The target was an anti-sigma factor antagonist from Pseudonocardiaceae.

Target sequence: MRPGRVGTRGGVKPVEVVWADGYTVHVAVAGELNLATGDVVLRKLSSLVDRGYVHLVIDASKVSFCDSSGLGALLRARARASAVAGDLTIRSASPQLRRVLEIAGIQKLLLS

Starting nanobody, numbered sequentially along the chain: EVQLVESGGGLVQAGGSLRLSCVASGITIRDYIMAWYRQPPGNERDWVATIFEELTFYADSVKGRFTVSRDNAKNTLYLQMNSLEPEDTATYYCWDLKNRIWGQGTLVTVSS

The two are predicted to dock like this:
């Protein structure tokens, strides 16, 4: 048995629910968005979708780094929400994240 | 050395179809975010389509007409272009987000 996710005790939480209303949840994502942390973000966002929050609104203004693995995690989370007729939008993006979105050509799809 | 080589461009009449290929070497494309861009004559490079795993994304101007896909066994990215219009005339480039590498491009000319 994994002991209930030790990372929640001693680690930085890269994703945090700020508030929710109806089927919408506002989530802050902070720090580095990479292979390891992207997996954590994806799991948290997916669990919110499973609970009925099909509209995910992301504040990513404090994302300090994002690579292709991190962007992939956001794309997978968006796909999960879309599968239940929801969506994922990024209300605010740090310059680092905005650059990666622009380089990938998908800023209009994700940024609100 | 990482290289991306586009092919399949040519002259086609409006309403026609072409399939572009982008063969990658020095990398394995299966887990990468890959994209097609195009540069119309005298203009800047515009995003066309992005693929990540089974997820595909398209610019509004090509949605419904273009399909991006890949063959991981051949390490090749494809762009199927249908219902071509003169405005689709451009040099088409494939793009690898992780390594930030462009191919040399393949010219598509659509005559009216």
């Amino acid at each position: 048995m994994r002991p209930g996710r030790v990372g929640t005790r001693g680690g930085v939480k890269p994703v945090e629910v700020v508030w929710a209303d109806g089927y919408t949840v506002h989530v802050a994502v902070a720090g580095e968005l990479n292979l390891a942390t992207g997996d954590v973000v994806l799991r948290k966002l997916s669990s919110l979708v499973d609970r009925g929050y099909v509209h995910l609104v992301i504040d990513a203004s404090k994302v300090s780094f994002c690579d292709s693995s991190g962007l992939g995690a956001l794309l997978r989370a968006r796909a999960r929400a879309s599968a239940v007729a929801g969506d994922l939008t990024i209300r605010s993006a740090s310059p680092q994240l905005r650059r990666v979105l622009e380089i990938a050509g998908i800023q209009k799809l994700l940024l609100s | 050395e990482v290289q991306l080589v586009e092919s399949g461009g040519g002259l086609v009449q409006a309403g026609g179809s072409l399939r572009l290929s982008c063969v990658a070497s020095g990398i394995t494309i299966r887990d990468y975010i890959m994209a097609w861009y195009r540069q119309p004559p005298g203009n800047e490079r515009d995003w066309v389509a992005t693929i990540f795993e089974e997820l595909t994304f398209y610019a509004d101007s090509v949605k419904g007409r273009f399909t991006v896909s890949r063959d991981n066994a051949k390490n090749t990215l494809y762009l199927q272009m249908n219902s071509l219009e003169p405005e689709d005339t451009a040099t088409y480039y494939c793009w690898d987000l992780k390594n930030r590498i462009w191919g040399q491009g393949t010219l598509v000319t659509v005559s009216s």

All structures were computed rather than measured, as was every verdict on whether an edit strengthened, weakened or preserved binding.

We began with T50M, which ranked lower than the starting design and was dropped. In the binder's CDR2, T50 had hydrogen-bonded to the backbone of target A104 and rested against I106. Methionine is longer and has no hydroxyl, which may explain why the variant could not be placed reliably on the target.

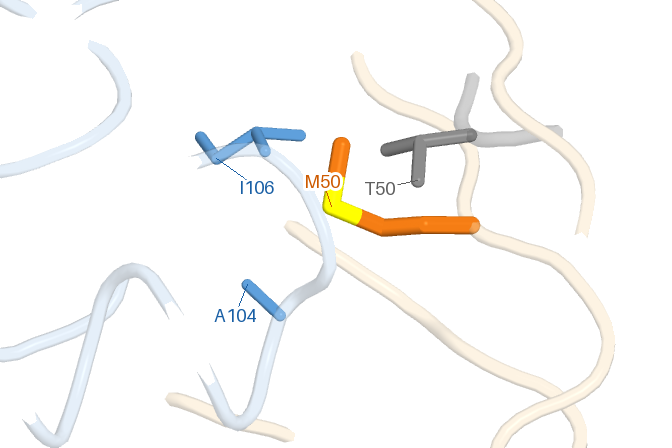
T50M beside target A104 and I106, with the old side chain in gray, the new one in orange and target residues in blue. Throughout, dashed lines are the polar contacts of just the one model drawn; the text follows the consensus of the predictions, so the two can differ.

L97A, in CDR3, was predicted to destabilize the complex, and we set it aside. The leucine had lain against target S68, I103 and A104. The variant's position was uncertain, but a lone methyl group would probably leave much of that surface uncovered.

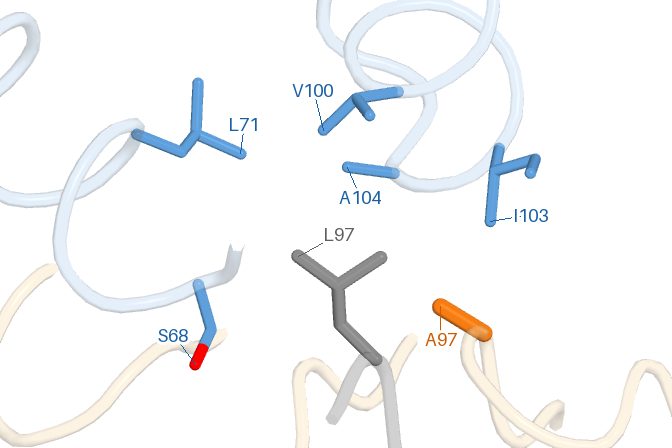
L97A with target S68, L71, V100, I103 and A104.

Next came L55I in CDR2, which ranked far higher and became the parent, the design on which further edits were made. Isoleucine touched the same target helix residues as leucine, L75 and A79. Nearby, binder E53 now nestled against target R76, its salt-bridge partner. Moving the side chain's branch may have let the loop settle, though the contacts changed little for so large a gain.

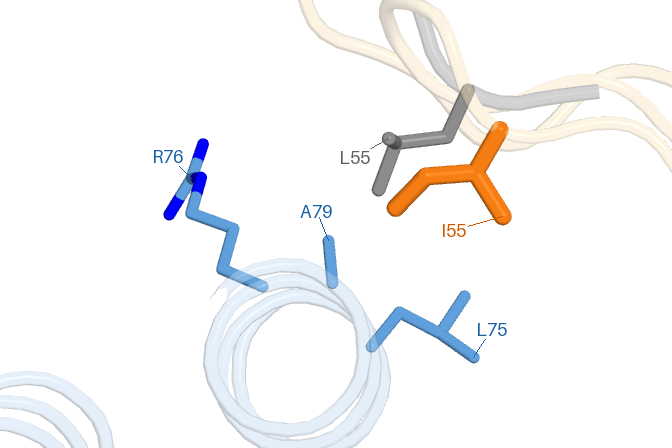
L55I with target L75, R76 and A79.

K98H was predicted to be harmless, ranking about level with the parent, which stayed. The CDR3 lysine had only grazed target S68, whereas histidine hydrogen-bonded to it. A bond at the rim competes with water, so it may have added little.

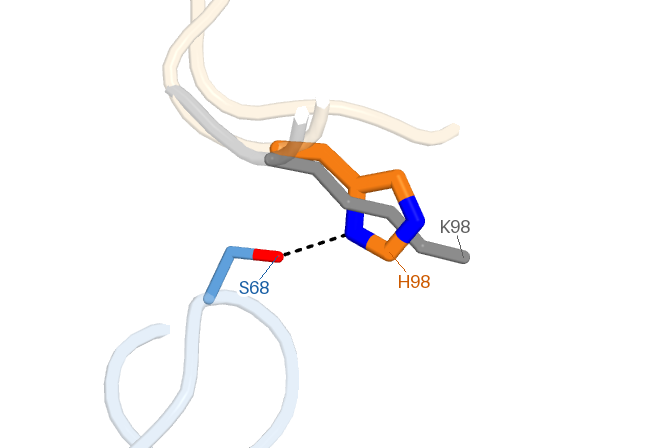
K98H beside target S68.

With I33M, in CDR1, the design ranked far lower, and the parent was kept. Isoleucine had made a hydrophobic contact with target L71. Methionine is hydrophobic too, yet no dependable binding geometry emerged, and the contacts did not reveal why.

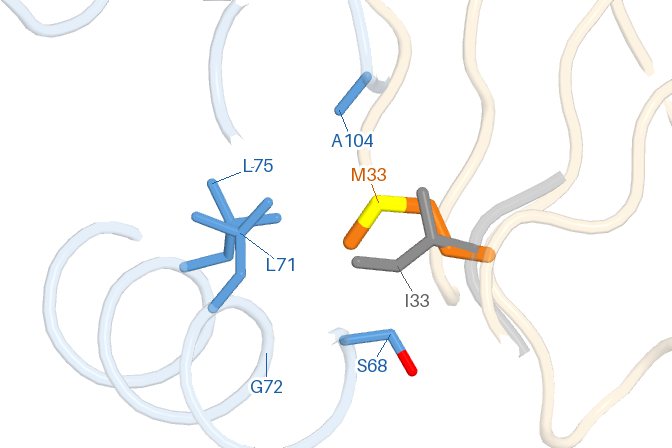
I33M with target S68, L71, G72, L75 and A104.

T50P was computed to be strongly unfavorable and was discarded. The parent's threonine hydrogen-bonded to the backbone of target A104, while the variant could not be placed with confidence. Proline has no hydrogen-bond donor and might also distort the binder's strand.

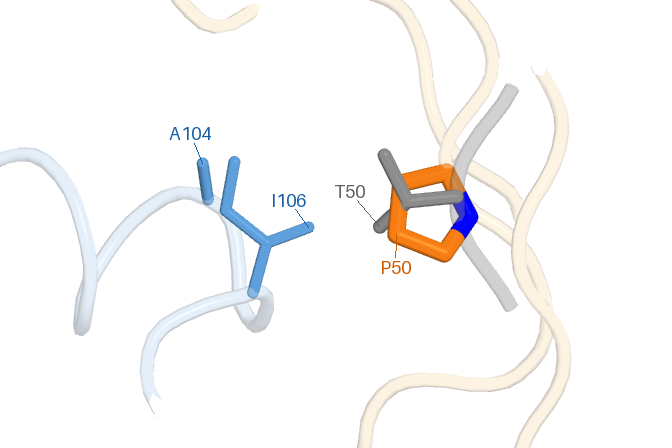
T50P near target A104 and I106.

The following round, L97H, was predicted to be very harmful and went no further. Leucine's fit against target S68, I103 and A104 gave way to an uncertain arrangement. A flat, polar ring was probably a poor match for this largely nonpolar patch.

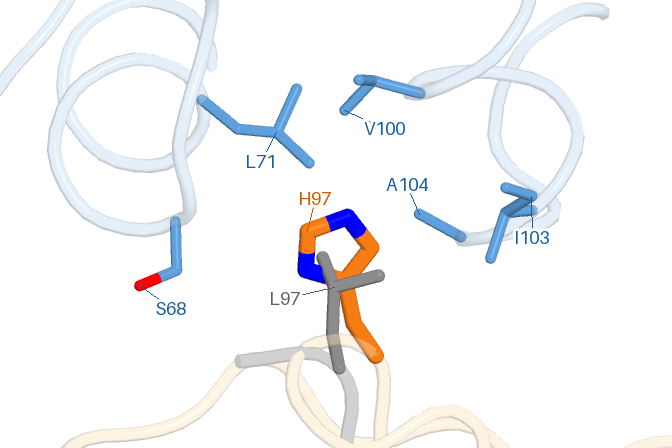
L97H with target S68, L71, V100, I103 and A104.

T50A ranked far below the parent and was also dropped. No trustworthy complex was modelled. Alanine is too small to crowd anything, so the likeliest loss shared by methionine, proline and alanine was the threonine hydroxyl and its bond to target A104.

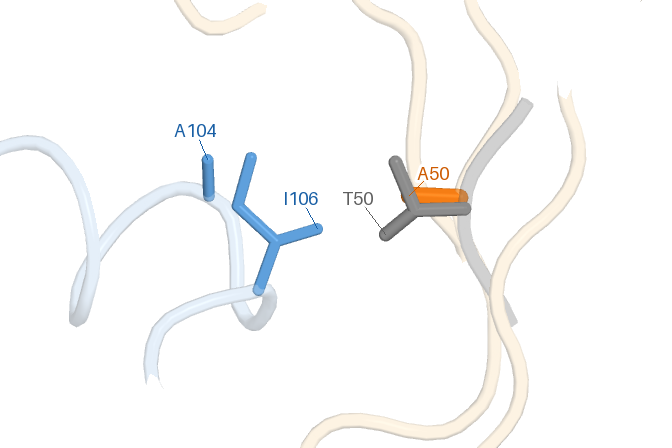
T50A near target A104 and I106.

D31G/I33M/I55M/K98H was predicted to stabilize the complex greatly, and it became the parent. Binder position 31 had no lasting target contact before or after. M33 kept the contact with target L71, M55 kept L75 but left A79, and H98 brushed S68 and S69. Elsewhere, binder W47 gained contact with target A104, binder L97 left S68, and binder R100 no longer sat near the like-charged target R99.

Relief of that repulsion may have helped, but no single edit could take the credit. I33M had ranked far lower on its own, so its effect apparently depended on the edits around it.

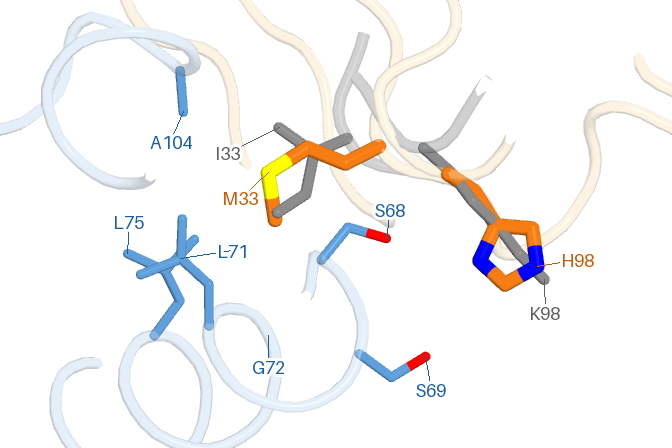
I33M and K98H with target S68, S69, L71, G72, L75 and A104.

M33F ranked far lower, leaving the parent in place. Methionine had touched target L71, while phenylalanine reached S68, L71, G72 and L75, and binder H98 gained a hydrogen bond to S68. However, binder W47 lost both its backbone hydrogen bond and its close fit with target A104. The rigid ring may have wedged the partners apart, gaining contacts locally at the expense of a more valuable one.

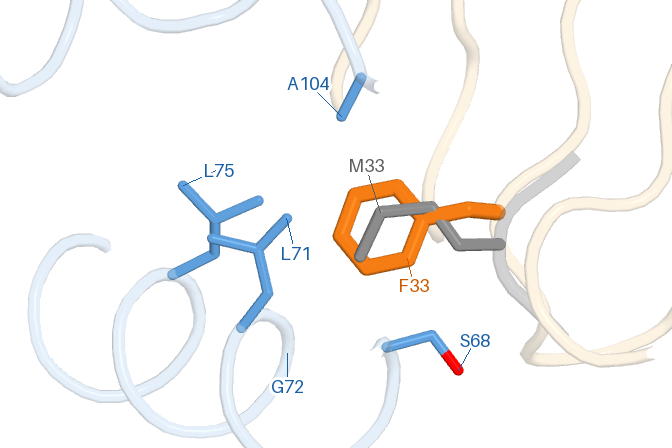
M33F with target S68, L71, G72, L75 and A104.

We then came to T50K/E53N/F57Y/L97I, which was computed to be highly unfavorable and was not kept. Its placement was unresolved. The edits removed the hydroxyl that bonded to target A104 and the charge that paired with R76. They also added a hydroxyl to the ring lying on L75, I106 and L109, and reshaped the side chain against I103 and A104. Any of these could have contributed.

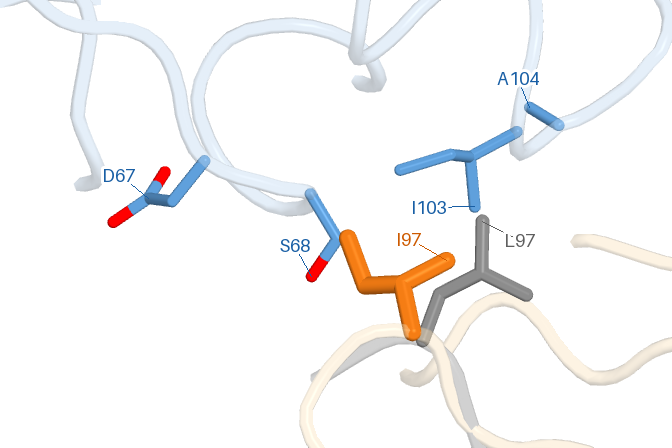
L97I, laid onto the parent's pose, with target D67, S68, I103 and A104.

F52L/M55L/F57P/L97S was predicted to destabilize the complex severely, so the parent stood. Binder F52 had covered target G72, L75 and R76, M55 had met L75, F57 had spanned L75, I106 and L109, and L97 had met I103 and A104. Losing two aromatic rings and a leucine plausibly stripped away too much hydrophobic surface, though no reliable structure was available to apportion the effect.

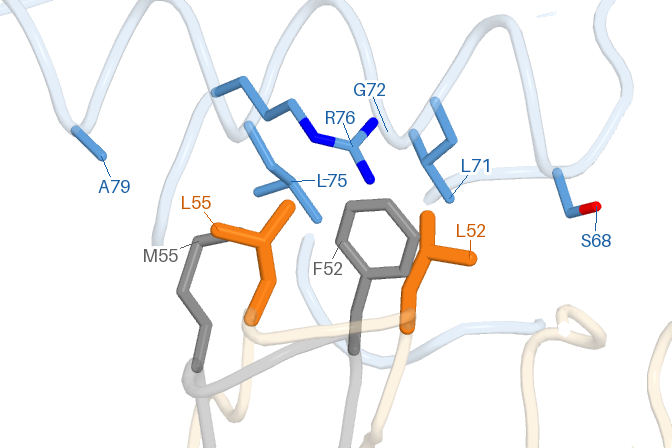
F52L and M55L with target S68, L71, G72, L75, R76 and A79.

L97N also ranked far lower and was discarded, with no well-defined complex. Asparagine is close to leucine in size, but would offer a polar amide to target I103 and A104. Together with alanine and histidine, it suggested that this site needed both bulk and nonpolar character.

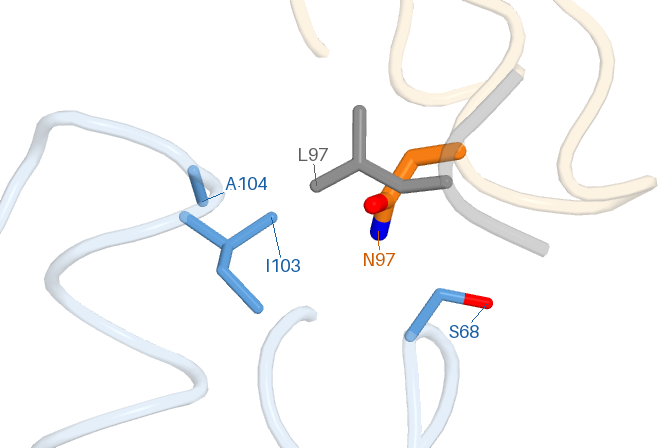
L97N with target S68, I103 and A104.

For G31D/M33I/E54D/H98K the prediction was unfavorable, and the parent remained. Binder positions 31 and 54 had no persistent contacts either way. I33 still met target L71, and K98 skimmed S68 but not S69. Binder L97 regained S68 and lost A104. Since three of these edits were reversions, the parent's advantage apparently involved more than M55, although E54D clouded the comparison.

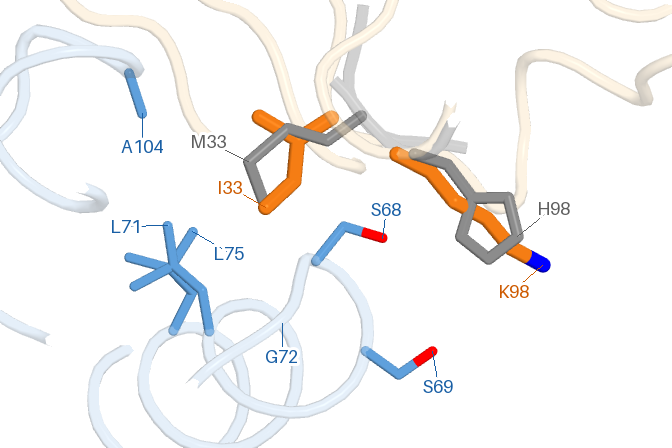
M33I and H98K with target S68, S69, L71, G72, L75 and A104.

On its own, F52L was predicted to be very harmful, and it was dropped. The phenylalanine had lain across target G72, L75 and R76, whereas the variant found no clear placement. Glycine leaves a flat opening on a helix, which a ring can probably cover better than a branched leucine.

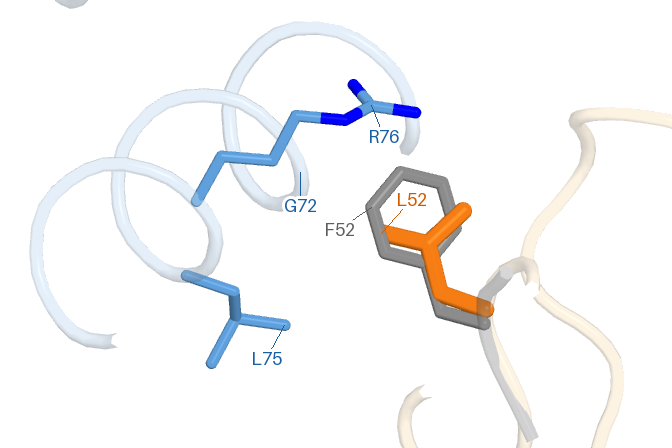
F52L with target G72, L75 and R76.

T50V/F52T/E53H/L97V ranked far below the parent and was not carried forward. Its geometry was again uncertain. Valine kept threonine's shape without the hydroxyl for target A104, the ring over G72 was gone, the acid facing R76 was lost, and the side chain against I103 was shorter. Their separate effects could not be untangled.

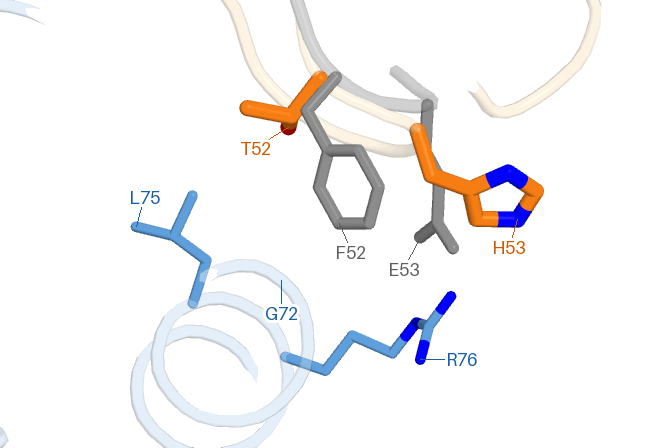
F52T and E53H, laid onto the parent's pose, with target G72, L75 and R76.

W95Y, in CDR3, was predicted to stabilize the complex and became the parent. Tyrosine lay against target I103 just as tryptophan had, while binder M33 gained a contact with S68. The smaller ring may have allowed a closer approach while preserving the hydrophobic contact.

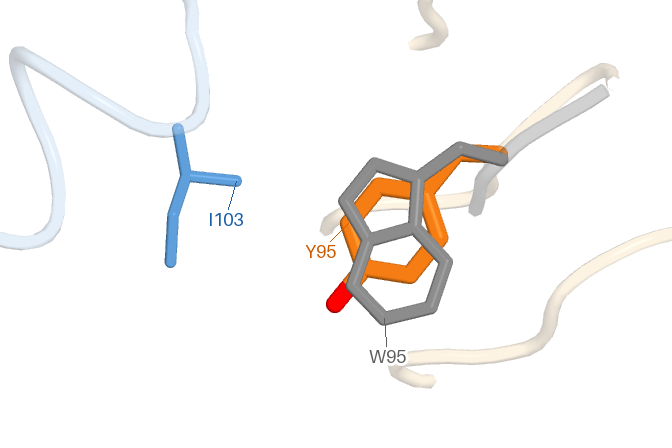
W95Y beside target I103.

E53Y/F57E/Y95F/L97F was computed to be strongly unfavorable and was set aside. The variant had no dependable placement. It gave up the salt bridge to target R76, put a charge where F57 had met L75, I106 and L109, and removed the hydroxyl from the ring at I103. It also enlarged L97, which had touched I103 and A104 and bonded through its backbone to S68. Burying an acid seemed especially costly, but that edit was never isolated.

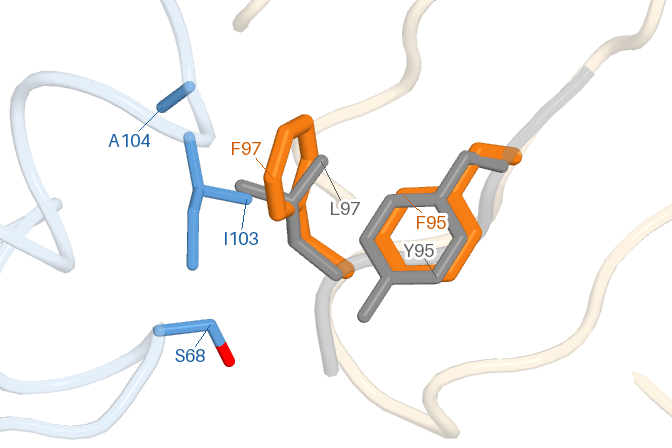
L97F and Y95F with target S68, I103 and A104.

The best design overall was therefore the one made by W95Y. It carried D31G/I33M/L55M/W95Y/K98H relative to the start, ranked far higher, and had a confidently predicted interface.

Final nanobody: EVQLVESGGGLVQAGGSLRLSCVASGITIRGYMMAWYRQPPGNERDWVATIFEEMTFYADSVKGRFTVSRDNAKNTLYLQMNSLEPEDTATYYCYDLHNRIWGQGTLVTVSS

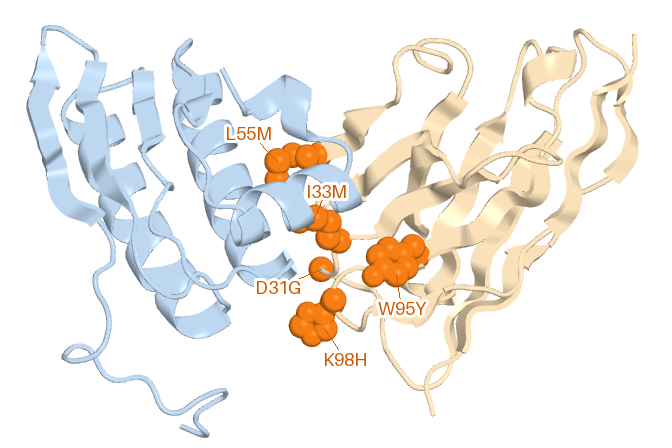
The final complex, with the target in pale blue, the binder in pale orange and side chains that differ from the start as orange spheres.

Taken together, the predictions favored a binder that covered the target's hydrophobic helical surface and bonded to its exposed backbone. Around target I103 and A104, that meant threonine at binder position 50, leucine at 97 and an aromatic ring at 95, where tyrosine ranked above tryptophan. Framework Y37 and W47 added backbone hydrogen bonds, though neither was edited.

Along target G72, L75 and R76, the predictions favored phenylalanine at binder position 52 and a hydrophobic side chain at 55, either isoleucine or, alongside its accompanying edits, methionine. F57 on target L75, I106 and L109 and the E53 salt bridge to R76 also belonged to the modelled interface, but were only changed in combinations. Facing target L71, binder position 33 took isoleucine or, in the right context, methionine.

The things to avoid, by these predictions, were losing the hydroxyl at binder position 50, a small or polar side chain at 97, trading the ring at 52 for leucine, and a bulky ring at 33, even though it touched more of the target.